# Mutating a minibinder against holo-[acyl-carrier-protein] synthase

The target is holo-[acyl-carrier-protein] synthase from Phycisphaerae.

Target sequence: MIAHGIDITEVPRIASMLRDHGDAFWTRVYTPAERSYCEANPARCPEHAAARFAAKEAVFKALGTGWAGGVAWTDCEVVHEPSGRPAVVLRGRALEIARAMGITRWSLSLTHTESQAAASAIAS

Starting binder: QFSMEELLRLFNDFSRILYERFKKEGDIYPGLNVDEDTSFEEFKEAIKESFFTKEELEEIKKSQ

This is the structural model for those sequences.
């Protein structure tokens, strides 16, 4: 079975959330590993955070549920393979939904400019 | 840890981002019981259980 999602997120909107809410926003939306990755490059942190936000949205669109039914934003984690390629790890309620749909693999692509971040997620 | 006041402010700002995306894109949150006539306050109520933990939801109910 194949499902897909795509999302574009405005970098300044994410930057405002990081600035205005700090740790509260980080812990609600991002895993500790995702936060560490973003903060490792302070100049690009908002762009990297927006890309991860877009990735989670793309995955949730592909699942067809958004966050309904107890799905947390941190159920979806963007990680990097040894090659440097971004990948998705699901856990919790998001993983349960994906399994019920027969999904066993995710392909993720990310890109961004200073003003926008985009993500494409394909489930197979 | 965060006070409930801080979390409610975060929730309001976060909900605004999602609501604006919902109004612009429409059918991107199919699991929510919302439509084009849904107000911002109604939208916040629809996503509240997805944002807060069970403990936080109980705390909110006690304060109402």
């Amino acid at each position: 079975m194949i499902a897909h999602g795509i999302d574009i997120t405005e970098v300044p909107r994410i930057a405002s959330m990081l600035r205005d809410h700090g740790d509260a926003f980080w812990t609600r939306v991002y895993t500790p590993a995702e936060r560490s990755y973003c903060e490792a490059n302070p100049a690009r942190c908002p762009e990297h955070a927006a890309a991860r936000f877009a990735a989670k949205e793309a995955v949730f669109k592909a699942l067809g549920t958004g966050w309904a039914g107890g799905v947390a934003w941190t159920d979806c984690e963007v990680v990097h393979e040894p090659s440097g390629r971004p990948a998705v790890v699901l856990r919790g309620r998001a993983l349960e939904i994906a399994r019920a749909m027969g999904i066993t693999r995710w392909s993720l692509s990310l890109t961004h400019t200073e003003s926008q971040a985009a993500a494409s997620a394909i489930a197979s | 840890q965060f006070s409930m006041e801080e979390l409610l402010r975060l929730f309001n700002d976060f909900s605004r981002i999602l609501y604006e995306r919902f109004k612009k894109e429409g059918d991107i949150y199919p699991g929510l019981n919302v439509d084009e006539d849904t107000s911002f306050e109604e939208f916040k109520e629809a996503i509240k259980e997805s944002f807060f933990t069970k403990e936080e939801l109980e705390e909110i109910k006690k304060s109402q």

Every structure and effect described here is computed, not measured.

## Design 1

What follows from mutating leucine 10 to valine and isoleucine 17 to methionine in the binder's first helix? Leu10 rests against the target's His21, Ala24, Phe25 and Arg28, while Ile17 meets only the target's Met17.

Predicted affinity increases, so this design becomes the parent sequence, which later mutations build on until it is bettered. Val10 keeps target His21 and Phe25, and the binder's new Met17 reaches target Arg13, Ile14 and Phe53. Flexible methionine may fill that patch better, although either mutation could be responsible.

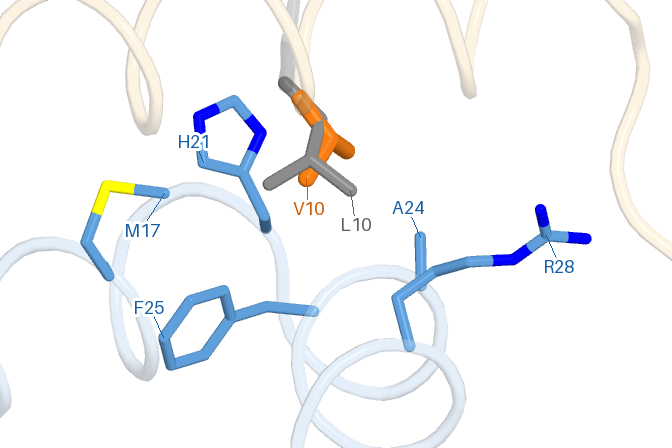
Leucine 10 to valine near target His21, Ala24, Phe25 and Arg28, with the old side chain gray, the new one orange and target residues blue. These views use one predicted model apiece and draw its polar contacts as dashes; the description keeps to bonds found in a majority of the models.

## Design 2

How does the first helix respond to leucine 8 to glutamine and aspartate 13 to serine? Leu8 has no lasting target contact; Asp13 touches target Met17 and His21, hydrogen bonding to the latter.

Predicted affinity is essentially unchanged, and the parent sequence stays. Gln8 is also uninvolved, and Ser13 reproduces the aspartate's contacts, suggesting that the hydrogen bond needs no charge.

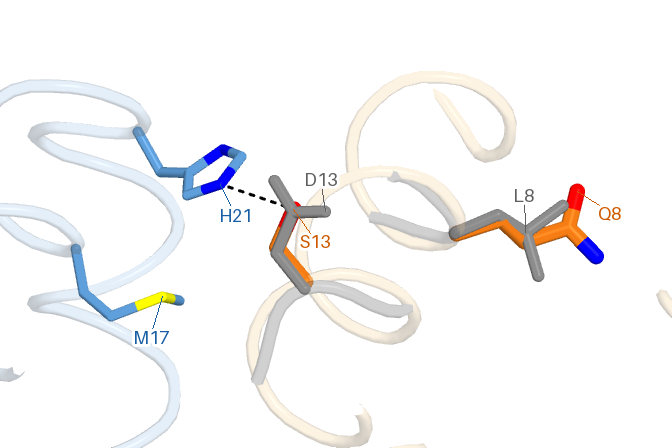
Aspartate 13 to serine and leucine 8 to glutamine, with target Met17 and His21.

## Design 3

What if aspartate 13 to serine is paired with isoleucine 47 to threonine? Asp13 bonds to target His21, and Ile47, in the second helix, grazes target Trp67.

The computed effect is neutral, so neither mutation is kept. Ser13 again holds the bond. Thr47 settles against target Trp67, but the binder's Ser50 loses its hydrogen bonds to the target backbone, perhaps offsetting any gain.

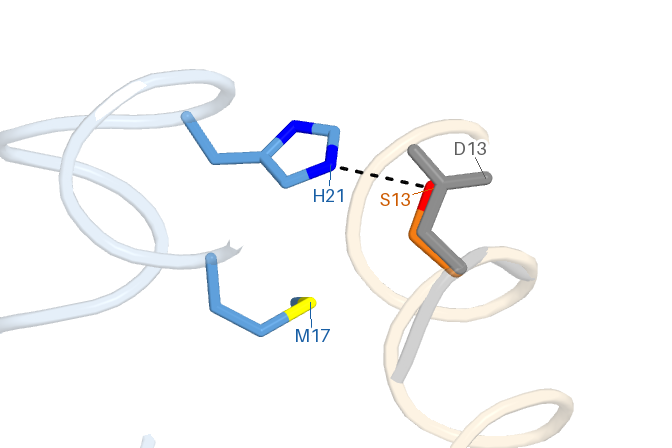
Aspartate 13 to serine beside target Met17 and His21.

## Design 4

What comes of glutamate 49 to leucine and phenylalanine 52 to glycine, around the end of the second helix? Glu49 only brushes target Gly70, and Phe52 only brushes target Arg28.

The pair is computed to be strongly unfavorable and is dropped. Both new residues remain marginal, so their own contacts explain little. Replacing an aromatic ring with flexible glycine may loosen the binder's fold.

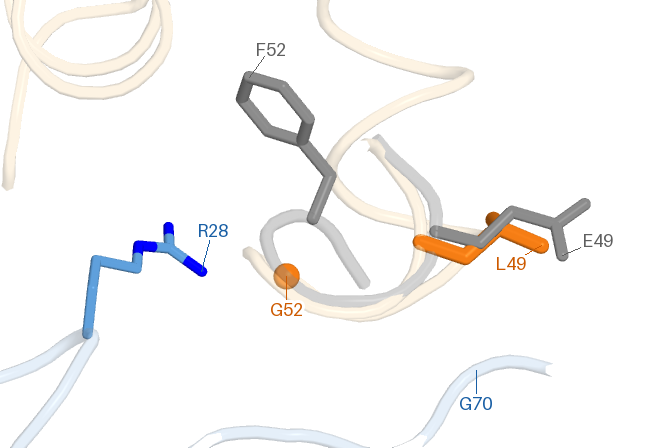
Glutamate 49 to leucine and phenylalanine 52 to glycine, with target Arg28 and Gly70.

## Design 5

How do aspartate 13 to leucine and phenylalanine 51 to histidine fare? Asp13 bonds to target His21. Phe51, in the second helix, lies against target Arg28 and also forms a backbone hydrogen bond with it.

Predicted affinity decreases sharply, leaving the parent sequence in place. The complex cannot be modelled reliably, so no new contacts can be read. Leucine's side chain cannot hydrogen bond and histidine is more polar than phenylalanine; either could matter.

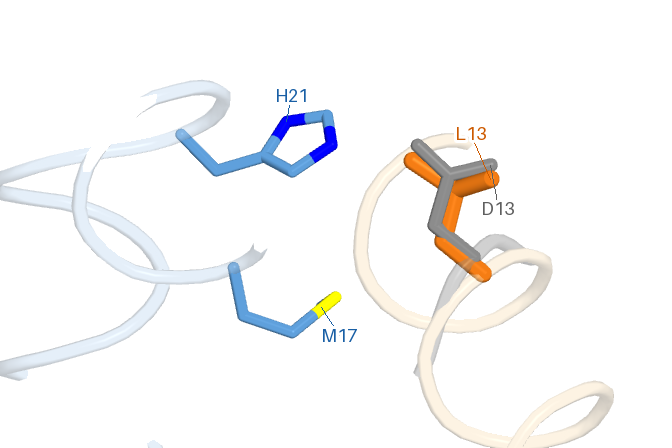
Aspartate 13 to leucine, with target Met17 and His21.

## Design 6

What is the effect of arginine 21 to glutamine, isoleucine 28 to arginine and glutamate 56 to tryptophan? Arg21, in the first helix, forms salt bridges with target Asp7 and Glu57 and bonds to the target's Ile8 backbone. Ile28, in a loop, leans on target Lys61. Glu56, in the third helix, pairs with target Arg28.

The combination is computed to be very unfavorable and is discarded. Gln21 only hydrogen bonds to target Asp7, the binder's Arg28 scarcely reaches target Lys61, and Trp56 has no stable partner. Losing salt bridges at two sites is a plausible cause.

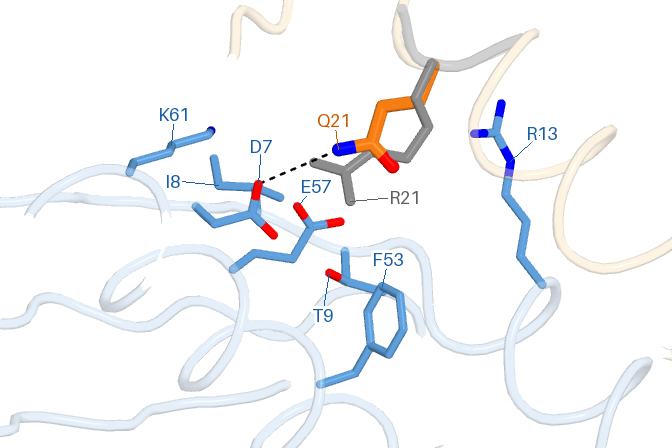
Arginine 21 to glutamine amid target Asp7, Ile8, Arg13, Glu57 and Lys61.

## Design 7

What do glutamate 6 to phenylalanine and arginine 21 to asparagine do in the first helix? Glu6 touches target Ala24, and Arg21 bridges target Asp7 and Glu57.

Predicted affinity decreases, and the parent sequence stands. Phe6 still touches target Ala24, while Asn21 bonds to target Arg13 instead of the acidic pair. A short, neutral side chain probably cannot substitute for a long, positive one here.

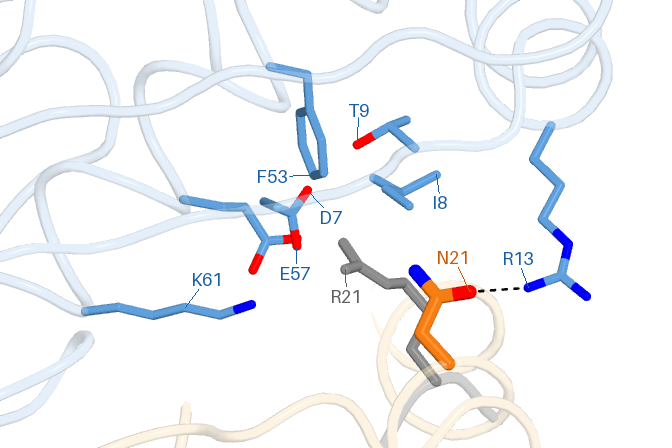
Arginine 21 to asparagine, with target Asp7, Arg13 and Glu57.

## Design 8

Where do isoleucine 28 to phenylalanine and phenylalanine 51 to leucine lead? Ile28 contacts target Lys61, and Phe51 holds target Arg28 through packing and a backbone bond.

A large decrease in predicted affinity rules this design out. Phe28 hardly meets target Lys61, while Leu51 only skims target Arg28 and Trp73 and loses the bond. Both replacements are hydrophobic, so shape seems to count too.

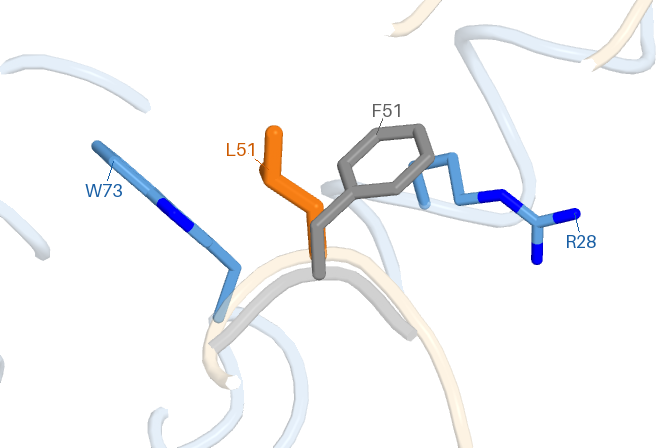
Phenylalanine 51 to leucine near target Arg28 and Trp73.

## Design 9

What happens with phenylalanine 51 to valine and glutamate 56 to aspartate? Both original residues engage target Arg28, Phe51 by packing and a backbone bond, Glu56 by a salt bridge.

These mutations are computed to be highly unfavorable and are not kept. Asp56 preserves the salt bridge, but Val51 makes only faint contact, and the binder's Leu7 also loses target Arg28. The missing ring, which offers arginine a broad flat face, is the likelier cause.

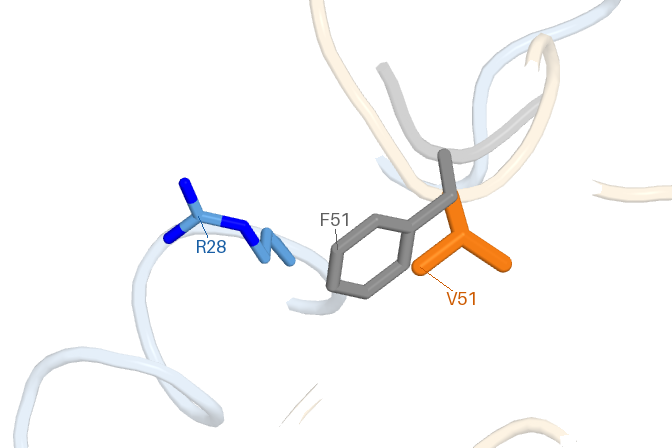
Phenylalanine 51 to valine beside target Arg28.

## Design 10

How does the binder respond to leucine 7 to tyrosine, valine 10 to isoleucine and isoleucine 47 to tyrosine? Leu7, in the first helix, touches target Arg28, Val10 touches target His21 and Phe25, and Ile47 grazes target Trp67.

Predicted affinity decreases steeply, so the parent sequence remains. Tyr7 keeps its partner, Ile10 adds target Ala24, and Tyr47 hydrogen bonds to target Trp73. However, the binder's Gly31, Leu32 and Ser50 lose contacts with the target loop spanning Gly64 to Val71. The added bulk may shift how the binder sits.

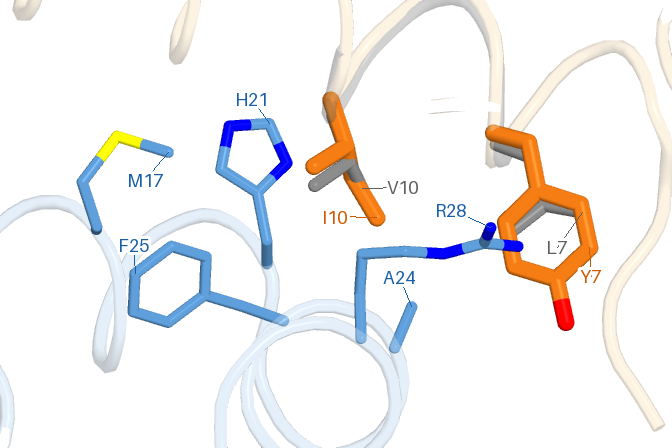
Valine 10 to isoleucine and leucine 7 to tyrosine, with target His21, Ala24, Phe25 and Arg28.

## Design 11

What results from leucine 7 to asparagine, glutamate 20 to aspartate and arginine 21 to phenylalanine, all in the first helix? Leu7 lies against target Arg28, Glu20 pairs with target Arg13, and Arg21 with target Asp7 and Glu57.

The set is computed to be unfavorable and is left behind. Asp20 keeps its salt bridge, but Asn7 nearly loses contact, and Phe21 rests on target Thr9 and Arg13. Packing apparently does not make up for the lost charge pairing.

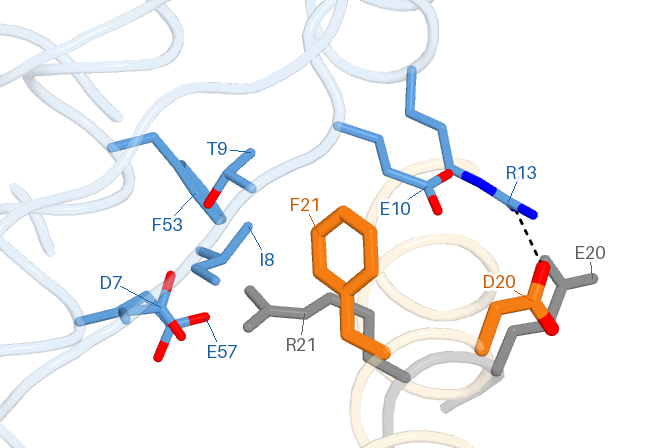
Arginine 21 to phenylalanine and glutamate 20 to aspartate, with target Asp7, Thr9, Arg13 and Glu57.

## Design 12

What if isoleucine 28 to valine accompanies phenylalanine 51 to leucine? Ile28 sits against target Lys61, and Phe51 against target Arg28.

Predicted affinity decreases, though less than in design 8, and the parent sequence is retained. Val28 keeps its contact; Leu51 keeps the backbone bond but not the packing. Since the two designs differ only at position 28, valine appears to suit it better than phenylalanine.

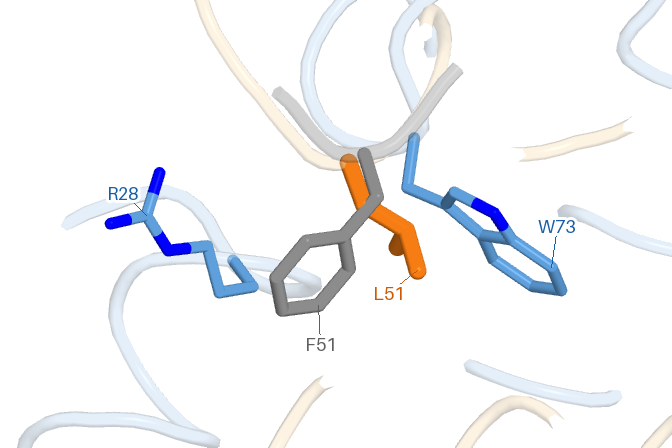
Phenylalanine 51 to leucine, with target Arg28 and Trp73.

## Design 13

How do arginine 9 to leucine, glycine 31 to asparagine and serine 50 to phenylalanine play out? Arg9, in the first helix, brushes target His21. Gly31, in a loop, bonds backbone to backbone with target Gly64. Ser50, in the second helix, touches target Trp67 and bonds to the backbone of both that residue and target Val71.

This design is computed to be unfavorable and is set aside. Leu9 stays peripheral, Asn31 bonds to the target's Thr65 backbone, and Phe50 meets target Phe60, Trp67, Val71 and Trp73. The wider hydrophobic contact may not repay the serine's lost hydrogen bonds.

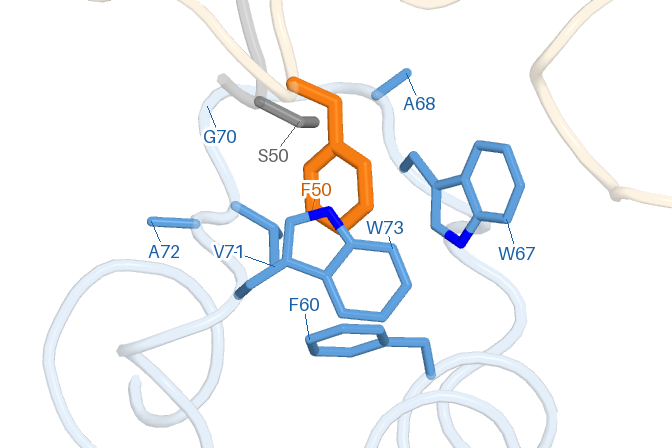
Serine 50 to phenylalanine among target Phe60, Trp67, Val71 and Trp73.

## Design 14

What follows from leucine 7 to phenylalanine and tyrosine 29 to leucine? Leu7 contacts target Arg28. Tyr29, in the loop after the first helix, hydrogen bonds to target Glu57 and rests on target Trp67.

Predicted affinity decreases, so neither is adopted. Phe7 adds target Ala24, while the binder's Phe2 and Glu6 lose nearby contacts, possibly through crowding. Leu29 touches target Lys61 and Trp67, perhaps too little to replace the hydrogen bond.

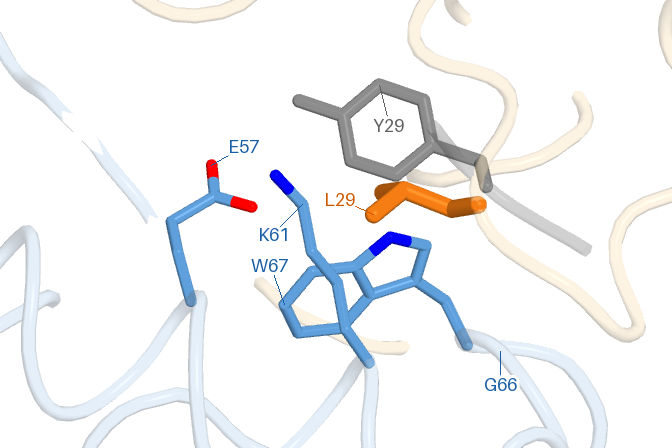
Tyrosine 29 to leucine, with target Glu57, Lys61 and Trp67.

## Design 15

What comes of tyrosine 29 to methionine and alanine 46 to lysine? Tyr29 engages target Glu57 and Trp67, whereas Ala46, in the second helix, has no consistent partner.

The pair is computed to be favorable, giving a new parent sequence. Met29 gives up the hydrogen bond but nestles among target Phe60, Lys61, Gly66 and Trp67; Lys46 just grazes target Ala68. Unbranched methionine may fit where leucine reaches less far, though its effect is not isolated.

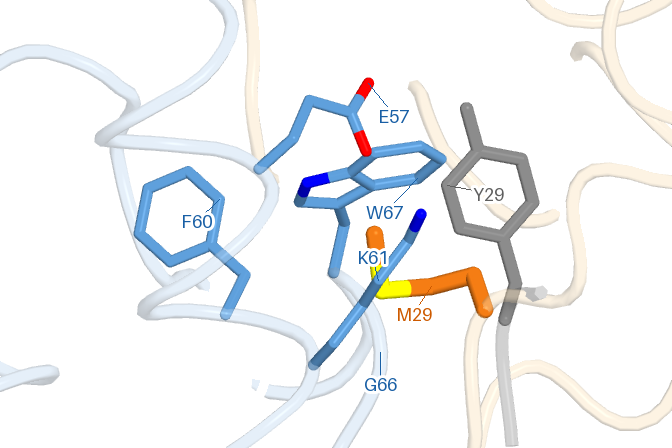
Tyrosine 29 to methionine among target Glu57, Phe60, Lys61, Gly66 and Trp67.

## Design 16

What is the effect of leucine 18 to methionine, arginine 21 to aspartate and glutamate 56 to lysine? Leu18, in the first helix, contacts target Phe53, Trp67 and Trp73. Arg21 pairs with target Asp7 and Glu57, and Glu56 with target Arg28.

Predicted affinity decreases, and design 15 remains the parent sequence. Met18 keeps those contacts and adds target Glu57, Asp21 turns to target Arg13, and Lys56 has no lasting partner. Both charge reversals break existing salt bridges, which probably explains the loss.

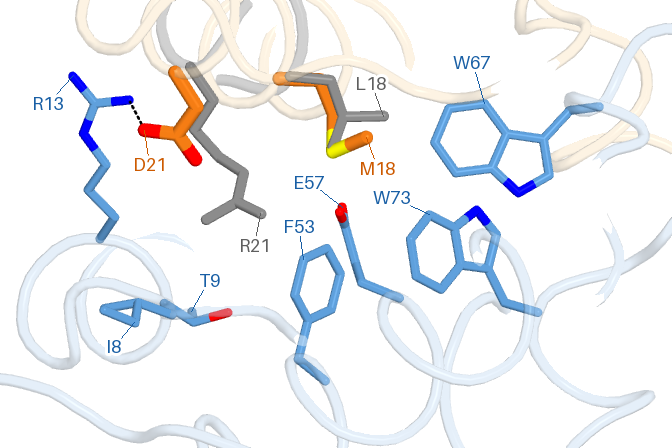
Leucine 18 to methionine and arginine 21 to aspartate, with target Arg13, Phe53, Glu57, Trp67 and Trp73.

## Design 17

How do methionine 4 to leucine, phenylalanine 22 to histidine and isoleucine 47 to threonine fare? Met4 and Phe22, in the first helix, have no regular target contact, while Ile47 now lies against target Trp67.

Predicted affinity increases, and all three enter the parent sequence. Leu4 stays uninvolved. His22 hydrogen bonds to target Glu57 and touches target Trp67, while Thr47 adds a hydrogen bond to that tryptophan. Histidine may restore the bond that left with Tyr29, but the credit cannot be divided.

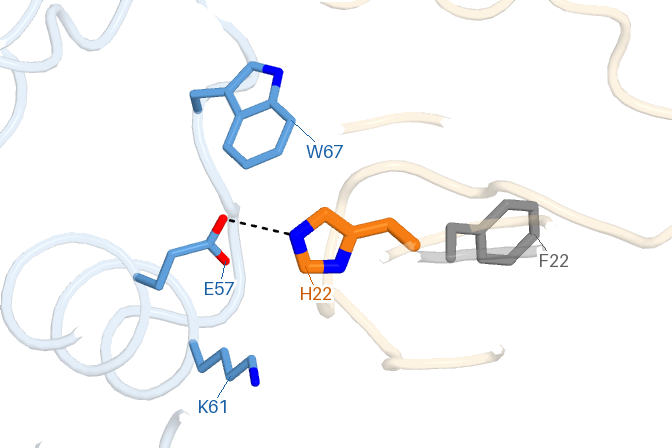
Phenylalanine 22 to histidine, with target Glu57, Lys61 and Trp67.

## Design 18

What happens with aspartate 13 to serine and arginine 21 to lysine? Asp13 bonds to target His21. Arg21 bridges target Asp7 and Glu57 and hydrogen bonds to target Thr9 and the Ile8 backbone.

Predicted affinity holds about level, so the parent sequence is unchanged. Ser13 keeps its bond, and Lys21 keeps both salt bridges without the two hydrogen bonds. Positive charge with enough reach appears to be what matters.

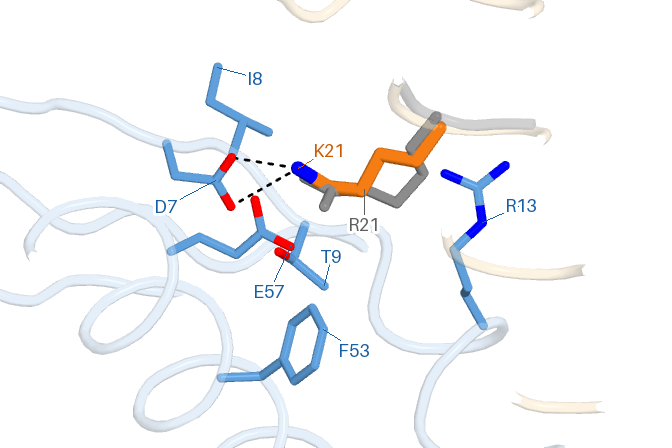
Arginine 21 to lysine, with target Asp7, Ile8, Thr9 and Glu57.

## What the predictions favor

Design 17 is the best overall, with a confidently modelled interface and far higher predicted affinity than the start. It combines the mutations of designs 1, 15 and 17.

Final binder: QFSLEELLRVFNDFSRMLYERHKKEGDIMPGLNVDEDTSFEEFKEKTKESFFTKEELEEIKKSQ

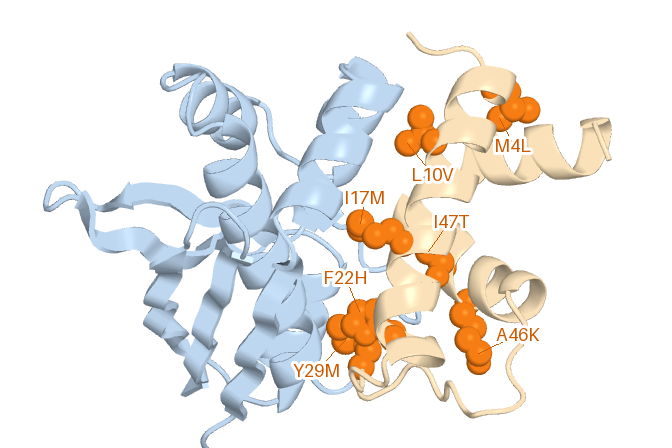
The final complex, with the target pale blue, the binder pale orange and side chains that differ from the start as orange spheres.

Most mutations come in groups, so preferences at single positions are inferences. The predictions favor a hydrophobic face on the binder's first helix: Val10, the never-mutated Phe14, Met17 and Leu18, covering target Phe25, Phe53 and Trp73. Around target Trp67 they favor flexible Met29, hydrogen-bonding His22, and small, polar Thr47 and Ser50.

Target Asp7 and Glu57 call for arginine or lysine at binder position 21, and target His21 for aspartate or serine at 13. Target Arg28 is best served by the binder's Leu7, Phe51 and Glu56.

The predictions argue against removing or reversing the charges at binder positions 21 and 56, replacing Phe51, or putting glycine at 52. Designs with new aromatic rings at 7, 28, 47 or 50 also have lower predicted affinity, even where the ring gains contacts.